Tuning an antibody Fv against a PriB/PriC domain protein

The target is the primosomal replication protein PriB/PriC domain protein from Xanthomonadaceae.

Target sequence: MPTPAQTMLEMYLAAEAAVLQGQSFRMGERQLNRADLAEIRAGRREWEAKVNMQARGGGRVSVSLADFRERE

Starting Fv, with heavy and light chains each numbered sequentially: VH: QVQLVQSGAEVKKPGASVKVSCKAFGYAFRMYAIHWVRQAPGQGLEWVGWIIPRDGDTRYAQKFQGRVTMTRDTSISTAYMELSRLRSDDTAVYYCARDPYFIDIHYLDYWGQGTMVTVSS VL: DIQMTQSPSSVSASVGDRVTIACQASQSISDKLNWYQQRPGKAPQLLIYKANYLESGVPSRFSGSGSGTDFTLTINSLQPEDFATYYCQQYDSVPFTFGGGTKLEIK

Predicted structure:
């Protein structure tokens, strides 16, 4: 059963795929389109990081998000 | 590095208005909701309302209807809460907080540092 | 409005103790409940959302349980940094009300 963070990541992945195909995507009460692509990608990266931290046992040391991104 | 930075403390007289700002850093501002929560000295947390920055839609707790206005400026990633006709029992720390805004799930994962609003004669 | 009642309002405990904090909703909210920790002079921080999911970086000694109207936060093996005030919050319907808080003090 997916966690809420996994569900959020899956929604951002679906939104990205849809808008790249020229379609709109409903995320909750929001309608997203191709103009939102940069923001959709930013959300996907944030939620990928959260899901990856959960897979490694719930957390990293205090700088873990920065370490994962760049990841410093 | 998600961060919410709020404007500084305010001292106001009864009957005045106050506008508190909340500048967002490190995330796509339009993709998340912003809630406002207040805390009177020595008291618990009280939900004031929320704004959806993408379209400006708002919801307010009934006790604040007619006195609170929440707005945003997406170009500078900033949310605002204005409270009018202030009275002494509006004295509180006002927090902004971020909500990932899923379908059917709402929680406040990052909070601003708080803004003290003091209402005194 | 949904009313959230926390108990106890305060509790004294020692490092290493197990503490349970209760939160009761005035109507069923299914699992739509969050827990926050607030240290003195600081903004609240999210601990648990959707009744029993730990936020990233929250130690595993914290756990949440319950559904419907009755919820608990459990802290196993208290640490010095856990002495704070704890708030539940429902998000089933607007306004998203908080409980009155439970102050956890060192004995």
């Amino acid at each position: 059963m997916p966690t809420p963070a996994q569900t959020m990541l899956e929604m951002y992945l679906a939104a990205e795929a849809a808008v790249l195909q020229g379609q709109s995507f409903r995320m909750g009460e929001r309608q997203l389109n191709r103009a939102d692509l940069a923001e959709i990608r930013a959300g996907r990266r944030e939620w990928e990081a959260k899901v990856n931290m959960q897979a490694r046992g719930g957390g990293r040391v205090s700088v873990s998000l920065a370490d994962f991104r760049e990841r410093e | 590095q998600v961060q919410l930075v709020q404007s500084g403390a305010e001292v106001k007289k009864p009957g005045a208005s106050v506008k508190v700002s909340c500048k967002a850093f490190g995330y796509a501002f339009r993709m998340y909701a912003i809630h406002w929560v207040r805390q009177a000295p020595g008291q618990g947390l009280e939900w004031v309302g929320w704004i959806i920055p993408r379209d400006g839609d708002t919801r307010y707790a009934q006790k604040f209807q007619g006195r609170v206005t929440m707005t945003r400026d997406t170009s500078i990633s900033t949310a605002y809460m204005e409270l009018s006709r202030l009275r002494s029992d509006d004295t509180a720390v006002y927090y902004c907080a971020r909500d990932p805004y899923f379908i059917d799930i709402h929680y406040l994962d990052y909070w601003g540092q708080g803004t003290m609003v003091t209402v005194s004669s | 409005d949904i009313q959230m009642t926390q108990s106890p309002s305060s509790v004294s405990a020692s490092v290493g103790d197990r503490v349970t904090i209760a939160c009761q909703a005035s109507q069923s909210i299914s699992d739509k409940l969050n827990w926050y920790q607030q240290r003195p002079g600081k903004a609240p921080q999210l601990l648990i959302y959707k009744a029993n999911y730990l936020e990233s970086g929250v130690p595993s000694r914290f756990s949440g349980s319950g559904s419907g109207t009755d919820f608990t936060l459990t802290i196993n093996s208290l640490q010095p940094e856990d002495f704070a005030t704890y708030y539940c919050q429902q998000y089933d319907s607007v306004p998203f009300t908080f409980g009155g808080g439970t102050k956890l003090e060192i004995k």

All structures and binding effects described here come from computational prediction, not from measurement.

The first step makes heavy I103P, and the Fv's predicted hold on the target is stronger. In CDR-H3, isoleucine rests against target G28, whereas proline also reaches M11. The pose shifts, and heavy Y101 loses its hydrogen bond to target E29. The compact, rigid ring may shape the loop to fit this nonpolar patch. The substitution is carried forward.

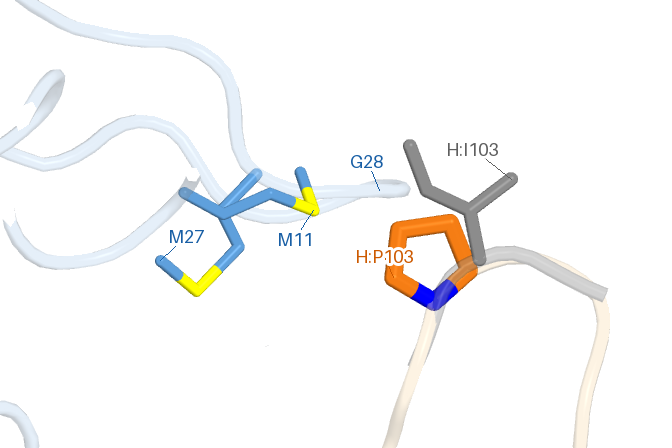
Heavy I103P, with the old side chain gray, the new one orange, and target M11, M27 and G28 blue. Each close-up shows one of several predicted models, with close polar atoms joined by dashes; the text counts only contacts that most of the models share.

When heavy R54Y is introduced into the best design so far, predicted binding holds about steady. This CDR-H2 arginine touches target R30, hydrogen-bonds to the Q31 backbone and forms a salt bridge with D36. Tyrosine keeps those partners, hydrogen-bonding to D36 instead, and adds L32. A neutral donor can apparently stand in for the charge, but without a gain, arginine stays.

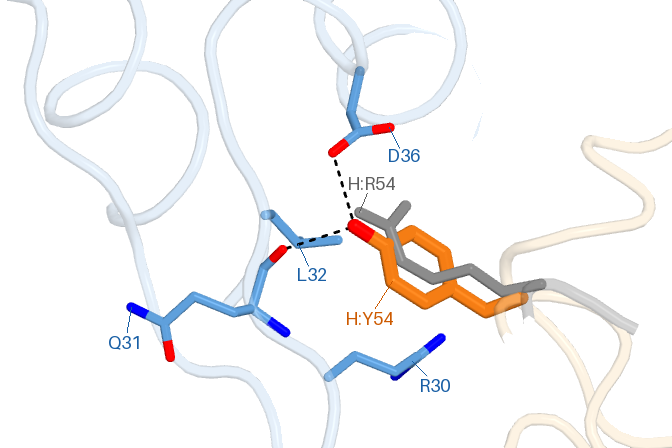
Heavy R54Y beside target R30, Q31, L32 and D36.

With heavy R30G, in CDR-H1, modelled binding is impaired. Arginine forms salt bridges with target D36 and E39, while glycine offers only a backbone hydrogen bond to E39. That is probably poor compensation for a positive charge beside an acidic patch.

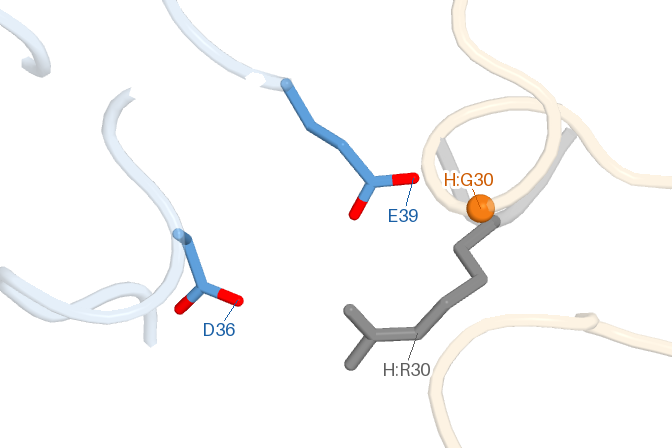
Heavy R30G beside target D36 and E39.

Heavy A28Y appears to impair predicted binding severely. The CDR-H1 alanine sits against target E39; tyrosine also covers A38 and A42, and the pose moves. The added bulk may push the Fv out of its preferred seat, so more contact need not mean a better fit.

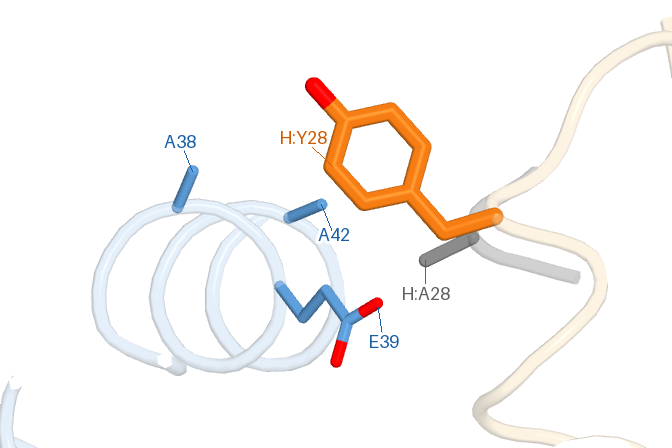
Heavy A28Y with target A38, E39 and A42.

It seems that heavy M31Q, also in CDR-H1, is highly unfavorable to computed binding. Methionine lies against target Y12, L32 and E39. In an altered pose, glutamine adds hydrogen bonds to target R30 and E39 but leaves Y12 and L32, suggesting that polar bonds cannot replace this hydrophobic packing.

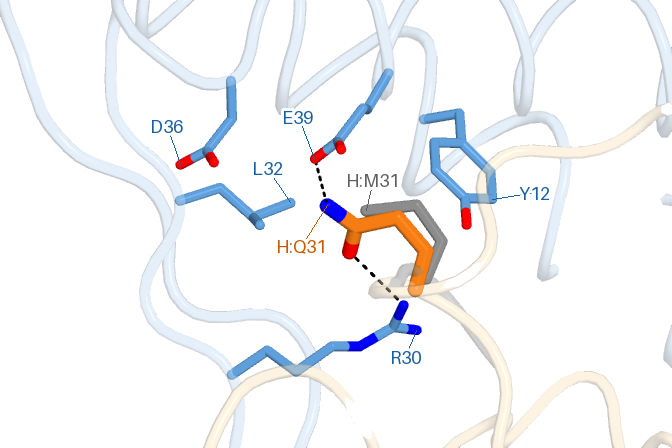
Heavy M31Q among target Y12, R30, L32 and E39.

In the heavy Y110K + light Y53I variant, the predicted hold is much weaker. In CDR-H3, lysine loses the tyrosine's contact with target E72 and finds no lasting partner. In CDR-L2, isoleucine keeps target P4 but gives up T3. The pose also changes, taking heavy I105 off target P4. Either aromatic ring could matter, and this step cannot separate them.

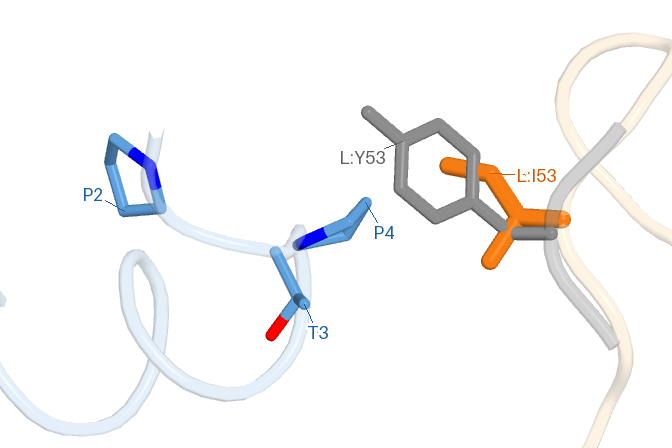
Light Y53I near target P2, T3 and P4.

When heavy Y32R is introduced, predicted binding declines sharply. The CDR-H1 tyrosine hydrogen-bonds to target E46 and W47. Arginine might seem a natural partner for glutamate, but the variant cannot be placed reliably on the target, so there are no new contacts to explain the result.

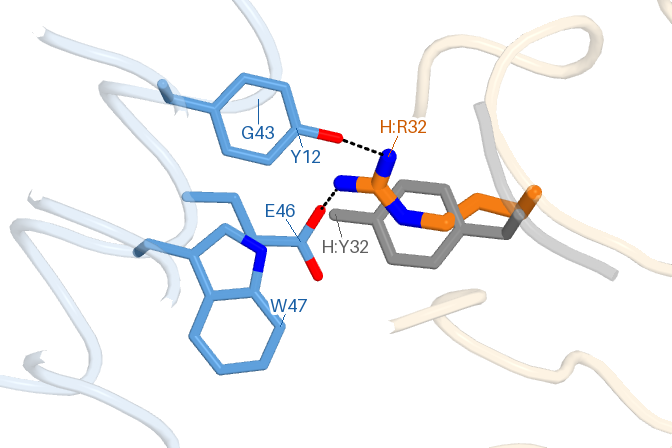
Heavy Y32R with target Y12, G43, E46 and W47.

With heavy A28H + P103M, modelled binding is badly impaired. Histidine extends the CDR-H1 contact from target E39 to A42, while methionine in CDR-H3 loses target M11 and only grazes G28. Crowding at the first site, loss of proline's fit at the second, or both could be responsible.

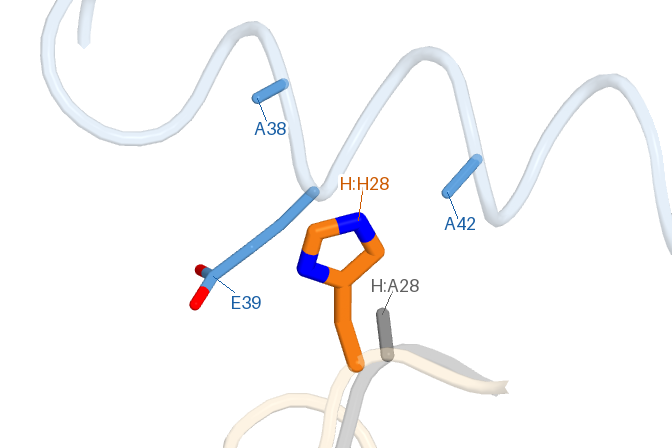
Heavy A28H with target A38, E39 and A42.

Heavy F102Q appears to improve predicted binding. The CDR-H3 phenylalanine leans on target T7 and M8. As the pose adjusts, glutamine lies along target P4, M8 and M11 and hydrogen-bonds to the P4 backbone. Its flexible stem and amide tip probably suit a helix that offers both nonpolar surface and a backbone partner. It joins heavy I103P in the best design so far.

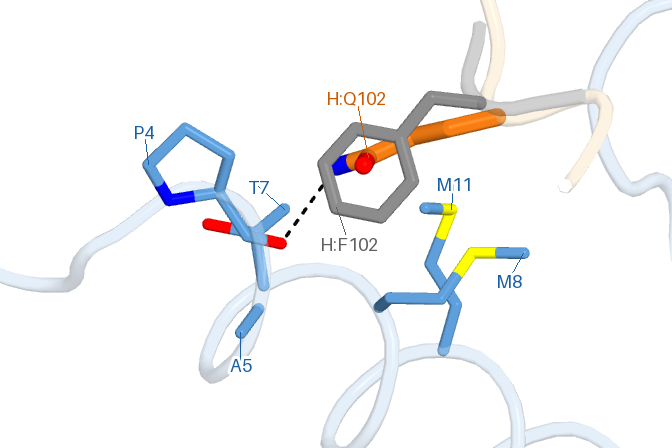
Heavy F102Q beside target P4, T7, M8 and M11.

It seems that heavy P103W, placed in this updated design, is strongly unfavorable to computed binding. Proline now touches target M11, M27 and G28, of which tryptophan retains only G28. The Fv shifts, and heavy Q102 and I105 both leave target P4. The large indole seems to disturb the neighboring part of CDR-H3 as well.

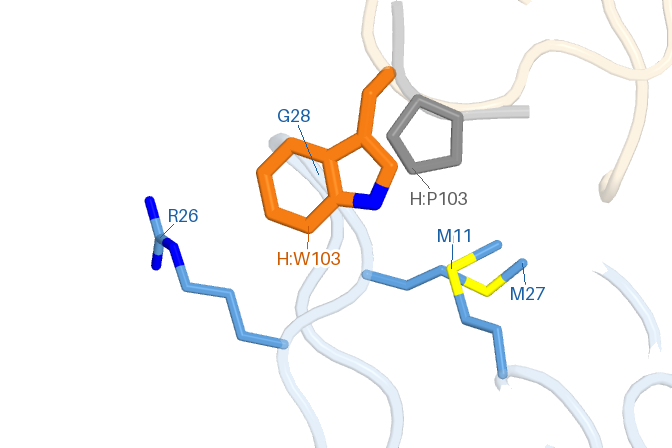
Heavy P103W with target M11, R26, M27 and G28.

In the heavy P103F variant, the predicted hold is far weaker. Phenylalanine keeps target M11 and G28 but loses M27, and heavy Q102 no longer rests against target P4. Reaching target M11 with a hydrophobic group is apparently not enough; proline's small size or backbone constraint is the likelier advantage.

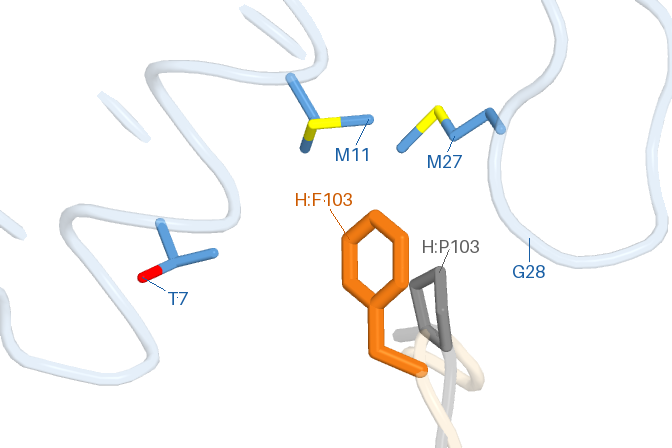
Heavy P103F with target T7, M11, M27 and G28.

When light S56T + V94K is introduced, predicted binding improves. The CDR-L2 serine only brushes target K50, M53 and Q54, whereas threonine settles against M53, plausibly through its extra methyl group. Light position 94, in CDR-L3, makes no persistent target contact as either valine or lysine. Neither substitution is tested alone, so the gain belongs to the pair, and both are carried forward.

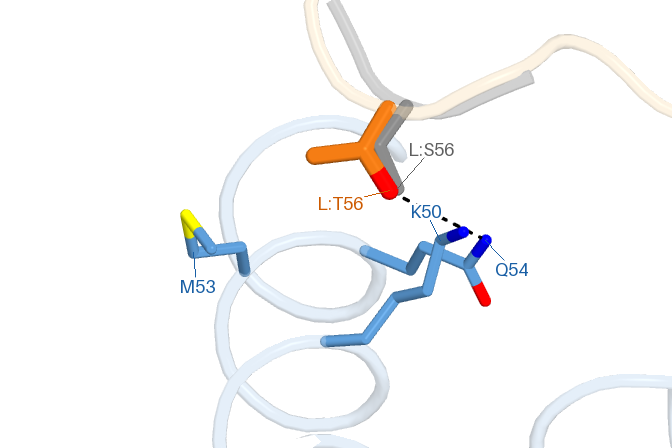
Light S56T near target K50, M53 and Q54.

With heavy Y101F, in CDR-H3, modelled binding is impaired. Both rings lie against target R30, and both residues hydrogen-bond to it through their backbones. The contacts do not explain why removing the hydroxyl is costly.

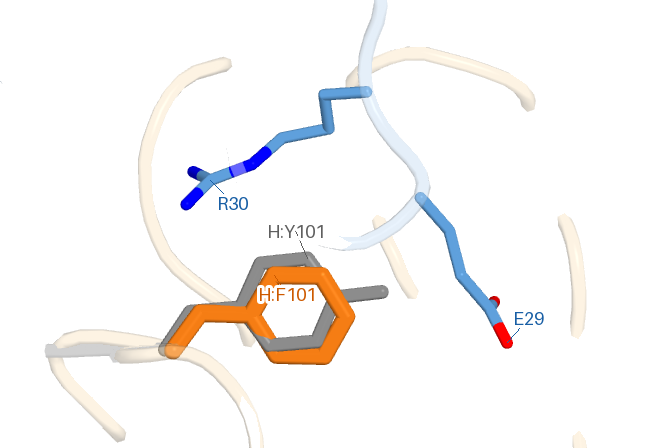
Heavy Y101F beside target E29 and R30.

Heavy M31F appears to weaken predicted binding. Phenylalanine preserves methionine's contacts and adds target D36 and I40, but heavy R54 comes away from target R30. Taken with the glutamine result, this suggests that the site needs a flexible shape as well as hydrophobicity.

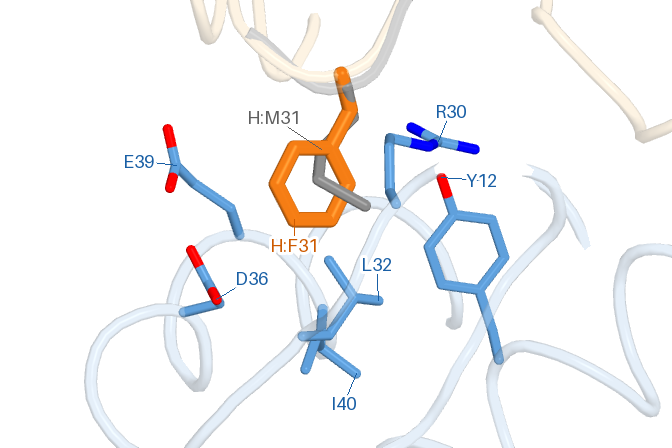
Heavy M31F among target Y12, R30, L32, D36, E39 and I40.

It seems that heavy R30M + D109E is unfavorable to computed binding. Methionine gives up arginine's salt bridges to target D36 and E39 and makes no stable contact. In CDR-H3, the longer glutamate gains a salt bridge to target K50 but remains near the like-charged E46, while heavy R98 now lies near the like-charged target K50. The lost bridges may outweigh the new one, though the two effects are not isolated.

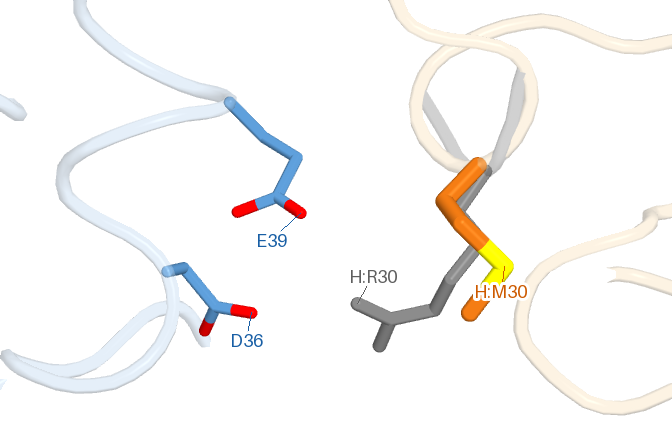
Heavy R30M beside target D36 and E39.

In the heavy R54L variant, the predicted hold is much weaker. Leucine still touches target R30 but cannot bond to Q31 or D36, and heavy D57 ends up near the similarly acidic target E29. Since tyrosine keeps polar bonds to both partners and is tolerated, their loss is the likely cause.

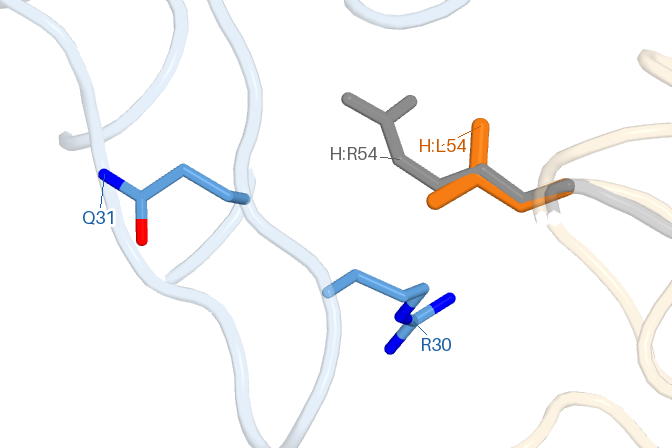
Heavy R54L near target R30 and Q31, with the old binder laid onto the new pose.

The best design overall combines heavy F102Q + I103P with light S56T + V94K. It is predicted to bind far better than the starting Fv, and its interface is modelled with confidence.

Final sequence: VH: QVQLVQSGAEVKKPGASVKVSCKAFGYAFRMYAIHWVRQAPGQGLEWVGWIIPRDGDTRYAQKFQGRVTMTRDTSISTAYMELSRLRSDDTAVYYCARDPYQPDIHYLDYWGQGTMVTVSS VL: DIQMTQSPSSVSASVGDRVTIACQASQSISDKLNWYQQRPGKAPQLLIYKANYLETGVPSRFSGSGSGTDFTLTINSLQPEDFATYYCQQYDSKPFTFGGGTKLEIK

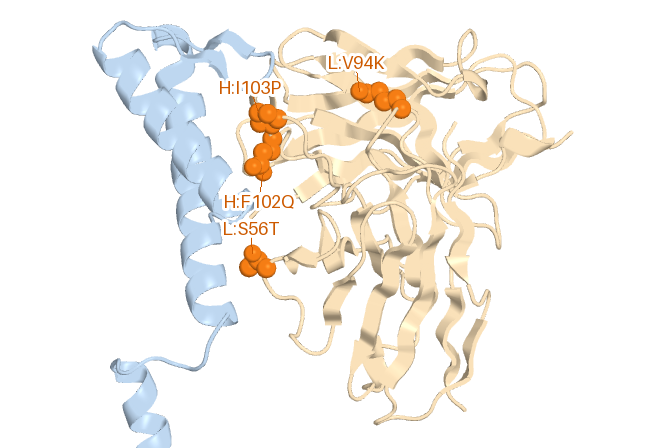
The whole final complex, with the target pale blue, the binder pale orange and the side chains that differ from the start as orange spheres.

For this target, the predictions favor an interface carried mainly by the heavy chain. The acidic patch at target D36 and E39 calls for arginine at heavy 30 and a long hydrogen-bond donor, arginine or tyrosine, at heavy 54. Nearby, they favor a small residue at heavy 28, flexible and hydrophobic methionine at heavy 31, and tyrosine at heavy 32 facing target E46 and W47.

In CDR-H3, they favor tyrosine at heavy 101 against target R30, glutamine at heavy 102 along the target's N-terminal helix, and proline at heavy 103 against target M11 and G28. Support for light T56 and K94, and for keeping light Y53 and heavy Y110, comes only from paired substitutions. The changes predicted to weaken binding, and so the ones to avoid, include bulky rings at heavy 28 or 103, a polar or aromatic replacement at heavy 31, and side chains at heavy 30 or 54 that abandon the polar bonds.